User: A tyrosine in one of the target's loops has several nanobody residues gathered around it. The target is a bacterial cytoplasmic protein, and these are the sequences.

Target: MDKYDLTAAHEAARFNRDVLEKNSKCGCFYCLKIFSPAEIEEWCPEQDEDEEVTAICPYCGIDAILPESADYPLTDEFLGAMQERWF

Starting nanobody: QVQLVESGGGLVQAGGSLRLSCAASGSSSIPNLMGWYRQAPGKQREVVATSISNGLTNYADSVKGRFTISRDNDKNTVDLQMNNLKPEDTADYYCRALNARRLSDHEDYWGQGTQVTVSS

Modelled complex:
Amino acid sequence: MDKYDLTAAHEAARFNRDVLEKNSKCGCFYCLKIFSPAEIEEWCPEQDEDEEVTAICPYCGIDAILPESADYPLTDEFLGAMQERWF
Amino acid sequence: QVQLVESGGGLVQAGGSLRLSCAASGSSSIPNLMGWYRQAPGKQREVVATSISNGLTNYADSVKGRFTISRDNDKNTVDLQMNNLKPEDTADYYCRALNARRLSDHEDYWGQGTQVTVSS
């Protein structure tokens, strides 16, 4: 776990609509579900912008969705470490 | 404020069972996620099991099929039934209550921990 940058991964939870629409897998680091981005039904705007750019988890309602990335594994262990660090 | 009181830890032989219990108290607090975490000597703390008020649960792979989390929203308690215990389950076990609306808006509470020792 020490080899992954949890701060950098946190940034992937925002402004992630374009990336998620191209991914086949994502994970929520609040509820720890790993699932298909096709299940995402709700998106929210950021910083007073009207454009809905950030995913909301369909299972728990929290905006803590990580897309696929070469920089971190989408595993229960990694999502659990993110939950502990950021929540 | 939420306070967490854990109970149920102790010494047990391998193959045995223990039930941990955690009660959350606070007059206006209703945490939406409660869970159990553990830390073995020399290791990082890890998630064991979580339960969200909507019924969603998660388990670490290492405990699936052996541990069961259960939650009573009326009493604000969360229990962990630990069956078929192994020496590798030896750790301090911590209750956590995590109330969140968004990633940027959350409250996090931890209990003091209860020791579980599994002898072979």
């Amino acid at each position: 776990m020490d080899k992954y940058d949890l701060t950098a991964a946190h940034e992937a939870a925002r402004f992630n609509r374009d990336v998620l629409e191209k991914n086949s897998k994502c994970g929520c680091f609040y509820c720890l579900k790993i699932f298909s981005p096709a299940e995402i039904e709700e998106w929210c705007p950021e910083q007073d912008e009207d454009e809905e750019v950030t995913a909301i988890c369909p299972y728990c309602g929290i905006d803590a969705i990580l897309p696929e990335s070469a920089d971190y594994p989408l595993t229960d262990e990694f999502l659990g470490a993110m939950q502990e660090r950021w929540f | 404020q939420v306070q967490l009181v854990e109970s149920g830890g102790g010494l047990v032989q391998a193959g045995g069972s223990l039930r941990l219990s955690c009660a959350a108290s606070g007059s206006s607090s209703i945490p939406n996620l409660m869970g159990w975490y553990r830390q073995a000597p020399g290791k990082q703390r890890e998630v064991v099991a979580t339960s969200i008020s909507n019924g969603l649960t998660n388990y670490a792979d290492s405990v699936k099929g052996r541990f069961t989390i259960s939650r009573d929203n009326d009493k604000n308690t969360v229990d962990l039934q630990m069956n078929n215990l192994k020496p590798e389950d030896t750790a301090d076990y911590y209750c956590r209550a995590l109330n969140a609306r968004r990633l940027s808006d959350h409250e996090d509470y931890w209990g003091q921990g209860t020791q579980v020792t599994v002898s072979s």

How do the two meet?

Advisor: Every structure and binding effect here is computed, and none is measured. Numbering runs sequentially along each chain, not by an antibody scheme. That tyrosine is the target's Tyr30, and all three binder CDR loops touch it. CDR3 also meets the target's Asp63 and Phe87, while the framework reaches its Gln83 and Glu84. Each mutant is compared with the parent, the best design so far.

User: Is the N32D mutant predicted to bind the target more strongly?

Advisor: No, it appears to bind far more weakly. The binder's Asn32, in CDR1, hydrogen-bonds to the target's Tyr30, and the mutant has no reliable pose. Aspartate keeps the shape but cannot donate a hydrogen bond, and its charge may suit this acidic target poorly.

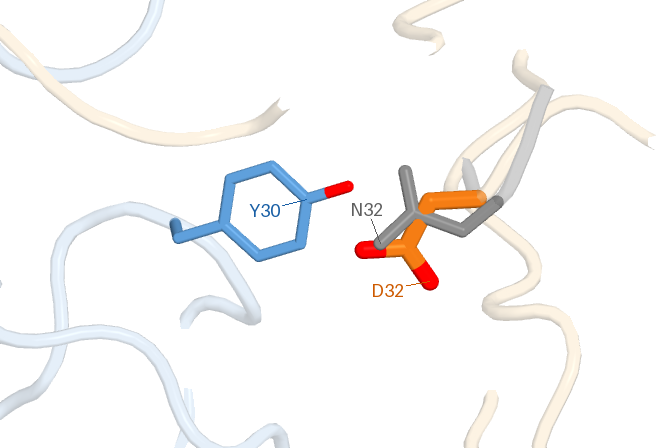
N32D overlaid on the parent's pose by the target's Tyr30, with the old side chain gray, the new one orange and target residues blue. Only one of the repeated predictions is pictured each time, with dashes for its possible hydrogen bonds; the text goes by what most predictions agree on, which may be fewer bonds.

User: Is N32R with L33S and D108Y better, worse or the same?

Advisor: Much worse, by prediction. In the parent, Asn32 and Leu33 hold the target's Tyr30, and Asp108 in CDR3 rests on its Phe87. No convincing complex emerges, and the blame cannot be divided among the changes.

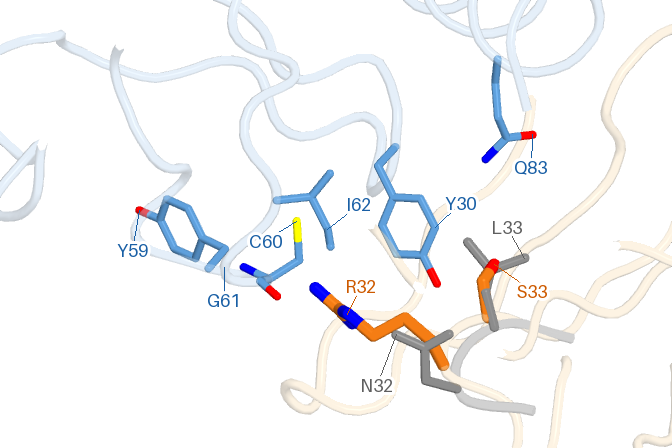
N32R and L33S overlaid on the parent's pose, near the target's Tyr30, Tyr59 and Ile62.

User: What would you anticipate from R102G?

Advisor: A decline in predicted binding. Arg102 in CDR3 lies against the target's Asp63 and forms a salt bridge with it. The mutant's pose is uncertain, but glycine cannot pair with that charge and may loosen the loop.

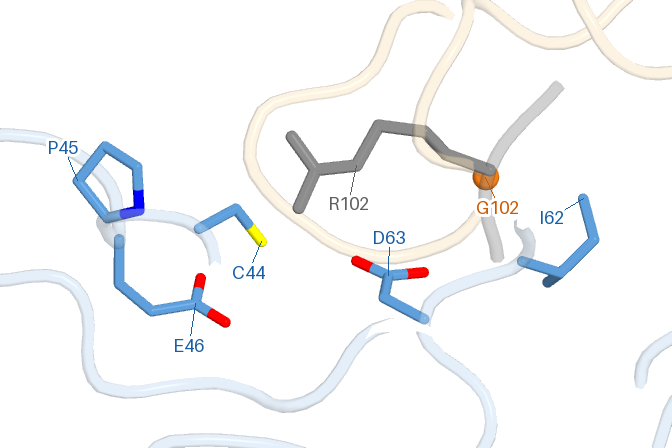
R102G with the target's Glu46, Ile62 and Asp63.

User: What happens to binding if we go with N58Y?

Advisor: It is predicted to improve, so this mutant becomes the parent. Asn58 in CDR2 packs against the target's Leu32. Tyrosine keeps that contact and also reaches the target's Asp76, so the longer ring probably covers more surface.

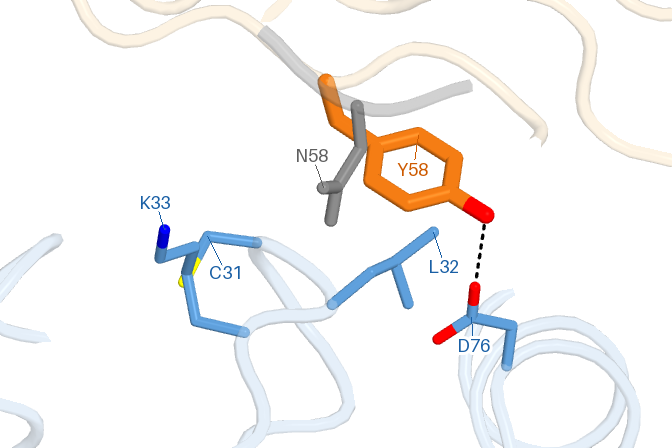
N58Y with the target's Leu32, Lys33 and Asp76.

User: Quick check on L98M: gain, loss or wash?

Advisor: A large predicted loss. Leu98 in CDR3 sits against the target's Tyr30 and Phe87, and methionine yields no dependable pose. It is also hydrophobic, but its flexible, unbranched chain may fit these rings less well.

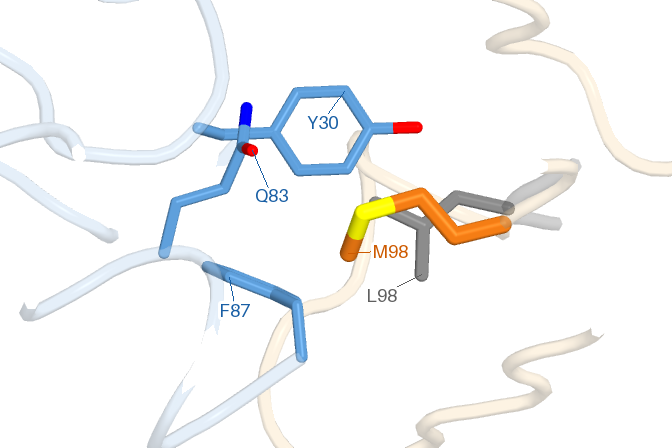
L98M overlaid on the parent's pose, with the target's Tyr30, Gln83 and Phe87.

User: Do I52D, R96G and D108Y together strengthen predicted binding?

Advisor: No, it appears far weaker, with no settled pose. Ile52 in CDR2 covers the target's Tyr30 and Cys31, while Arg96 in CDR3 hydrogen-bonds to its Gln83 and the backbone of its Phe87. Charging the first and stripping the second could each hurt, and the role of D108Y cannot be separated.

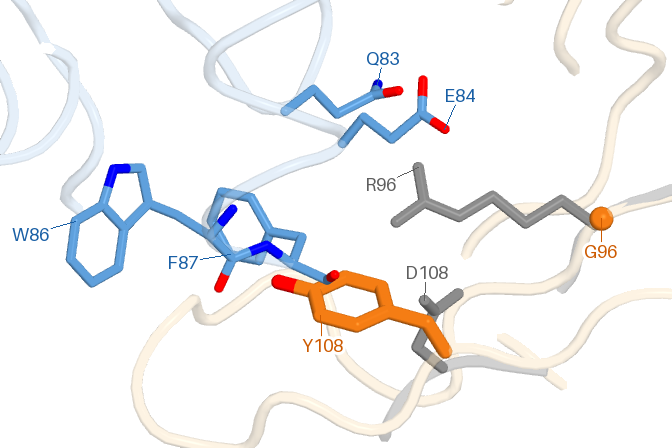
D108Y and R96G overlaid on the parent's pose, with the target's Gln83, Glu84, Trp86 and Phe87.

User: Is N32F better than the parent, worse or the same?

Advisor: Far worse in the prediction, which cannot place the binder with confidence. The parent's Asn32 both touches and hydrogen-bonds to the target's Tyr30, and a phenyl ring offers no such bond. Since aspartate also fares badly, the small neutral amide seems to matter.

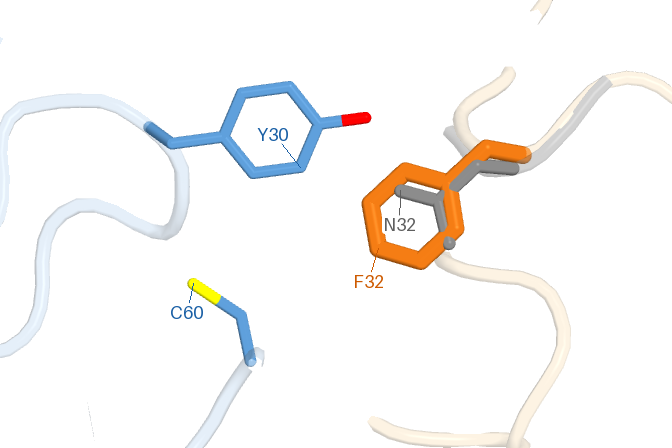
N32F overlaid on the parent's pose, with the target's Tyr30 and Cys60.

User: What would you expect from R101Y?

Advisor: A steep predicted decline, without a trustworthy pose. Arg101 in CDR3 only grazes the target's Ile62, so the contacts do not explain it. Losing a positive charge near an acidic target is one possibility.

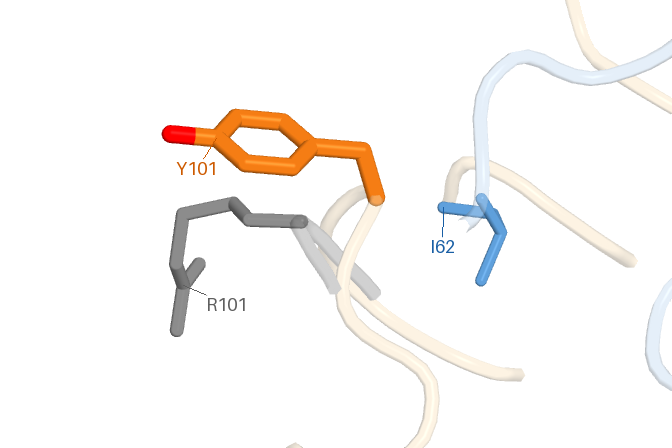
R101Y overlaid on the parent's pose, with the target's Ile62.

User: What happens with N32Y, H106I and D108V?

Advisor: Modelled binding gets much weaker, and the binder shifts. In the parent, His106 in CDR3 bonds to the backbone of the target's Trp86 and leans on its Phe87. Now the binder's Tyr32 and Ile106 both land on the target's Ile62, Tyr32 bonds to the backbone of its Gly61, and Val108 has no steady partner. Contacts appear elsewhere, but the framework releases the target's Leu32, Gln83 and Glu84.

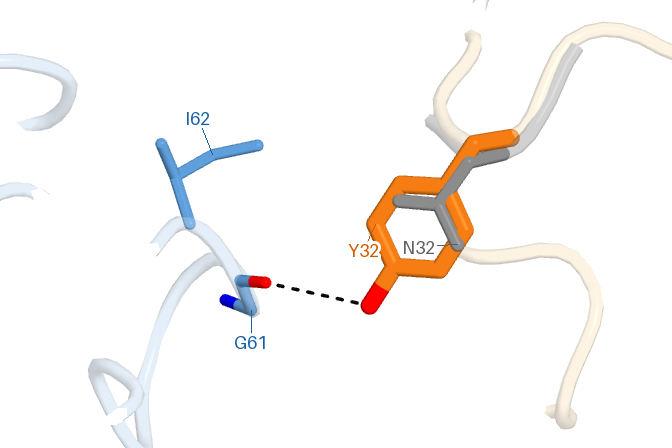
N32Y with the target's Gly61 and Ile62, the old binder overlaid on the new pose.

User: And L103M: gain, loss or wash?

Advisor: A predicted loss. Leu103 in CDR3 nestles among the target's His10, Phe29 and Phe87, its backbone bonded to the target's Asp63. Methionine keeps all that and reaches the target's Ala13, but the binder's Ala100 comes off Phe87. The longer chain may disturb the loop's fit.

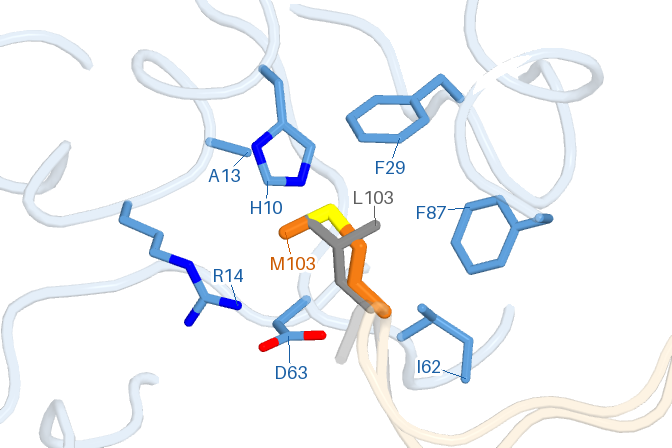
L103M with the target's His10, Ala13, Phe29, Asp63 and Phe87.

User: Is the mutant with R96Q, A100Y and L103Y predicted to bind more strongly?

Advisor: No, it appears far weaker, and its placement is unreliable. Ala100 in CDR3 fits against the target's Tyr30 and Phe87, close to the binder's Leu103. Tyrosines may crowd both spots, and glutamine lacks Arg96's reach and charge, but no change is isolated.

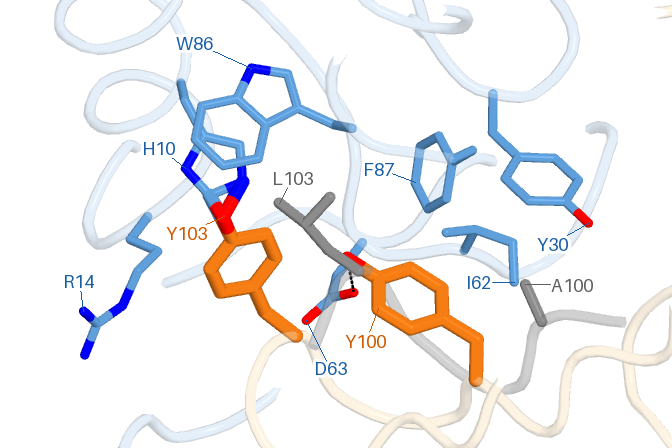
L103Y and A100Y with the target's His10, Tyr30, Asp63 and Phe87.

User: How does L98Y compare: better, worse or the same?

Advisor: It is predicted to be much worse, with no clear pose. The space Leu98 fills by the target's Tyr30 and Phe87 may be too tight for another ring. Together with methionine, this suggests that shape matters here.

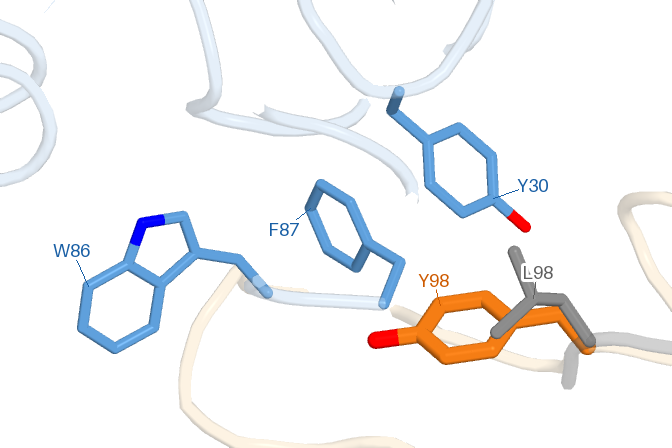
L98Y with the target's Tyr30, Trp86 and Phe87.

User: What do you anticipate from L56I, R102G and L103N?

Advisor: A sharp fall in computed binding, with the pose left in doubt. Leu56 in CDR2 lies on the target's Cys31, Lys33 and Tyr59. R102G already hurts alone, and asparagine at 103 would put a polar group among aromatic rings. The effect of L56I is unknown.

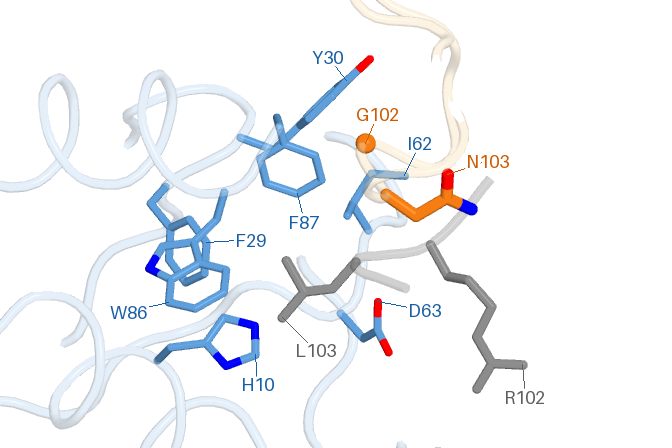
L103N and R102G overlaid on the parent's pose, with the target's His10, Phe29, Asp63 and Phe87.

User: What does D108S do to binding?

Advisor: It improves greatly in the prediction, making this the new parent. Asp108 presses on the target's Phe87, whereas serine only brushes it, and the binder's Leu98 gains contact with the target's Gln83. The benefit plausibly comes from removing a negative charge beside a hydrophobic ring on an acidic target.

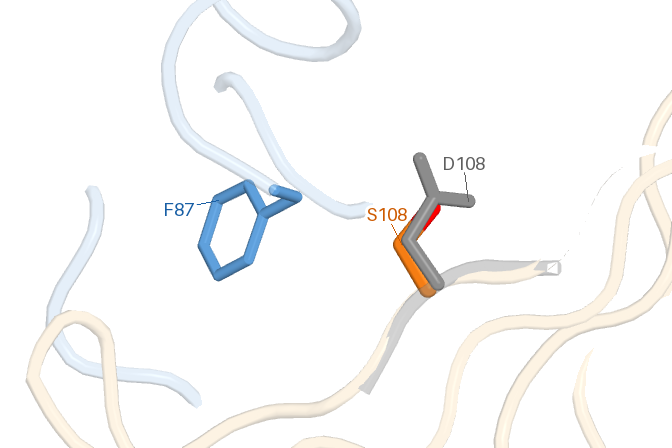
D108S with the target's Phe87.

User: Gain, loss or wash for I52T, Y58H and R101P?

Advisor: A heavy predicted loss, and no credible pose. In this parent, Tyr58 packs on the target's Leu32 and hydrogen-bonds to its Asp76, which histidine may not reach. Threonine offers the target's Tyr30 less hydrophobic surface, and proline constrains CDR3. Any of these could contribute.

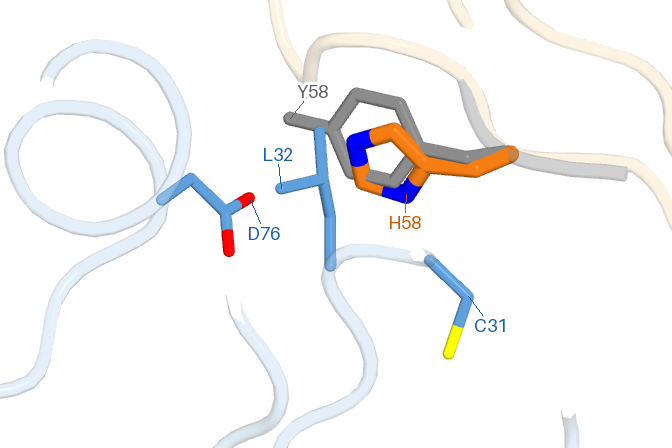
Y58H overlaid on the parent's pose, with the target's Cys31, Leu32 and Asp76.

User: Is Y58I predicted to bind more strongly?

Advisor: No, it appears weaker. Isoleucine gives up the target's Leu32 and Asp76 and touches its Lys33 instead, while the binder's Leu56 loses Lys33 and the target's Tyr59. Tyrosine's reach and hydroxyl seem more useful here than hydrophobicity alone.

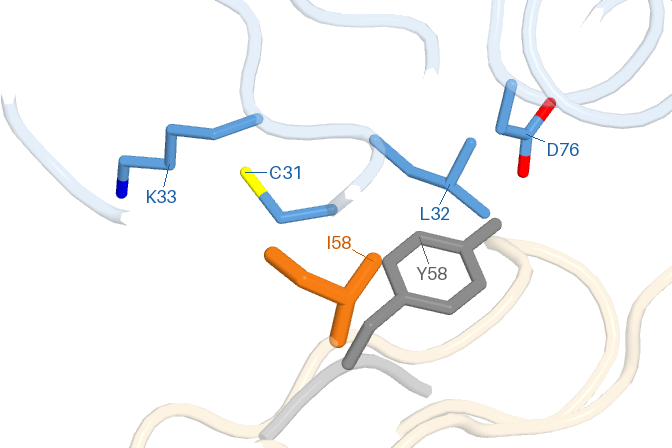
Y58I with the target's Leu32, Lys33 and Asp76.

User: Is S29F with I52Y and L98V better, worse or the same?

Advisor: Better, by prediction, and all three carry into the new parent. Tyr52 keeps isoleucine's packing on the target's Tyr30 and Cys31, adding hydrogen bonds to the Tyr30 backbone and the target's Gln83. Val98 stays on Tyr30 and bonds to it through its own backbone, but leaves the target's Gln83 and Phe87. Binder position 29, in CDR1, has no steady contact before or after. Tyr52's bonds are a plausible cause, though no mutant isolates them.

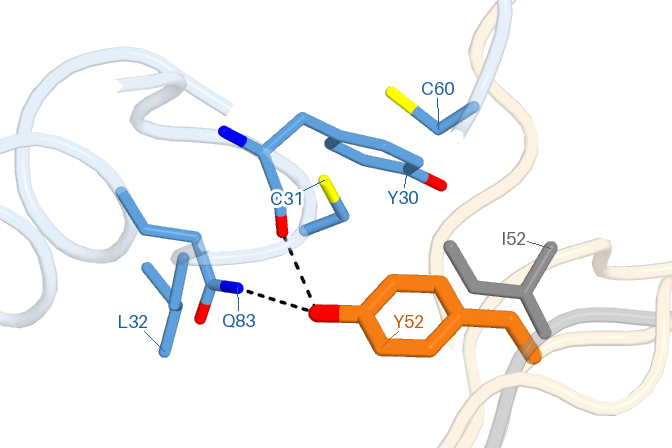
I52Y with the target's Tyr30, Cys31 and Gln83.

User: What would you expect from V98I?

Advisor: Essentially no predicted difference, so valine stays. Isoleucine still rests on the target's Tyr30, though the backbone hydrogen bond disappears. Either branched side chain seems to fit.

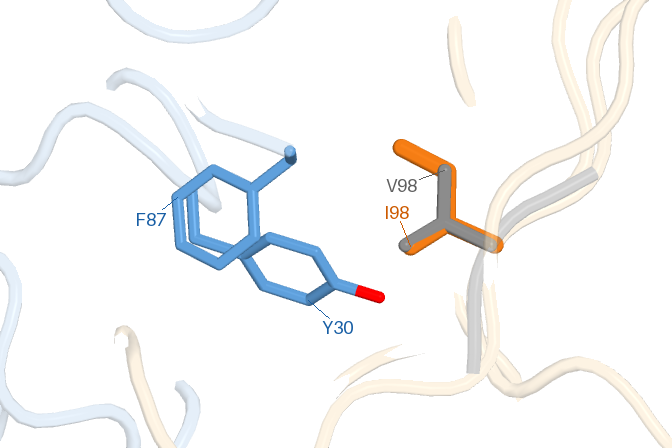
V98I with the target's Tyr30 and Phe87.

User: What happens if we go with S108T?

Advisor: Modelled binding is roughly unchanged, and serine stays. Threonine packs more fully on the target's Phe87 to no evident benefit, which fits the idea that shedding aspartate's charge is what counts.

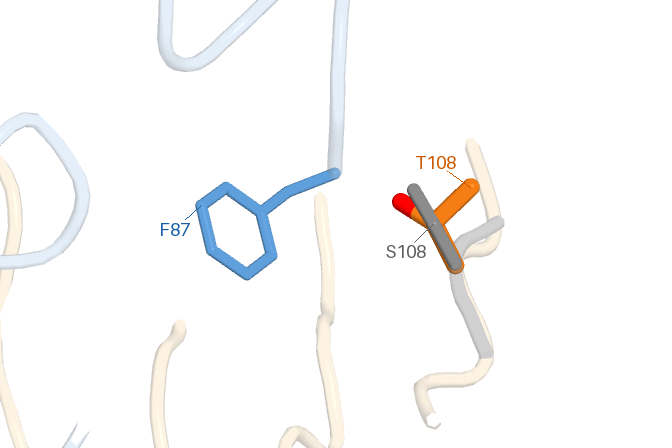
S108T with the target's Phe87.

User: Which design comes out best?

Advisor: The one carrying S29F, I52Y, N58Y, L98V and D108S. It has a confidently modelled interface and is predicted to bind far better than the start.

Its sequence: QVQLVESGGGLVQAGGSLRLSCAASGSSFIPNLMGWYRQAPGKQREVVATSYSNGLTYYADSVKGRFTISRDNDKNTVDLQMNNLKPEDTADYYCRAVNARRLSDHESYWGQGTQVTVSS

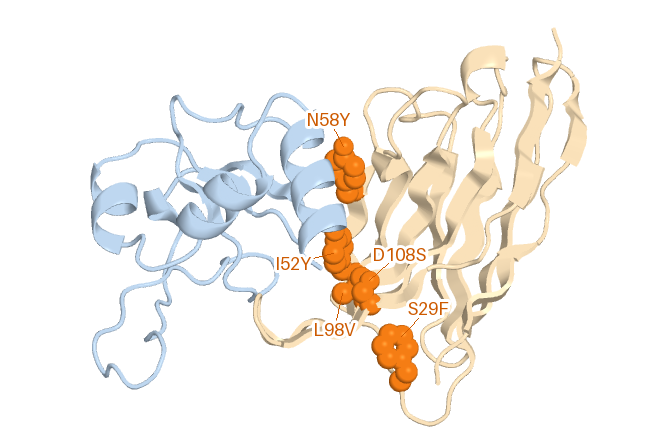
The whole final complex, with the target pale blue, the binder pale orange and the side chains that differ from the start as orange spheres.

User: So what does this target want from a binder?

Advisor: The predictions favor surrounding the target's Tyr30 with a neutral amide at binder position 32, a branched aliphatic residue at 98 and, on less direct evidence, tyrosine at 52. They favor tyrosine at 58 to span the target's Leu32 and Asp76, leucine at 103 among its His10, Phe29 and Phe87, and a small uncharged residue at 108. Arginine is preferred at 101 and at 102, which faces the target's Asp63. The binder's Arg96, Ala100 and His106, and its framework contacts with the target's Gln83 and Glu84, persist but are never tested singly.

The predictions argue against aspartate at 32 or 108, phenylalanine at 32, tyrosine at 98, methionine at 98 or 103, and giving up the arginines at 101 and 102.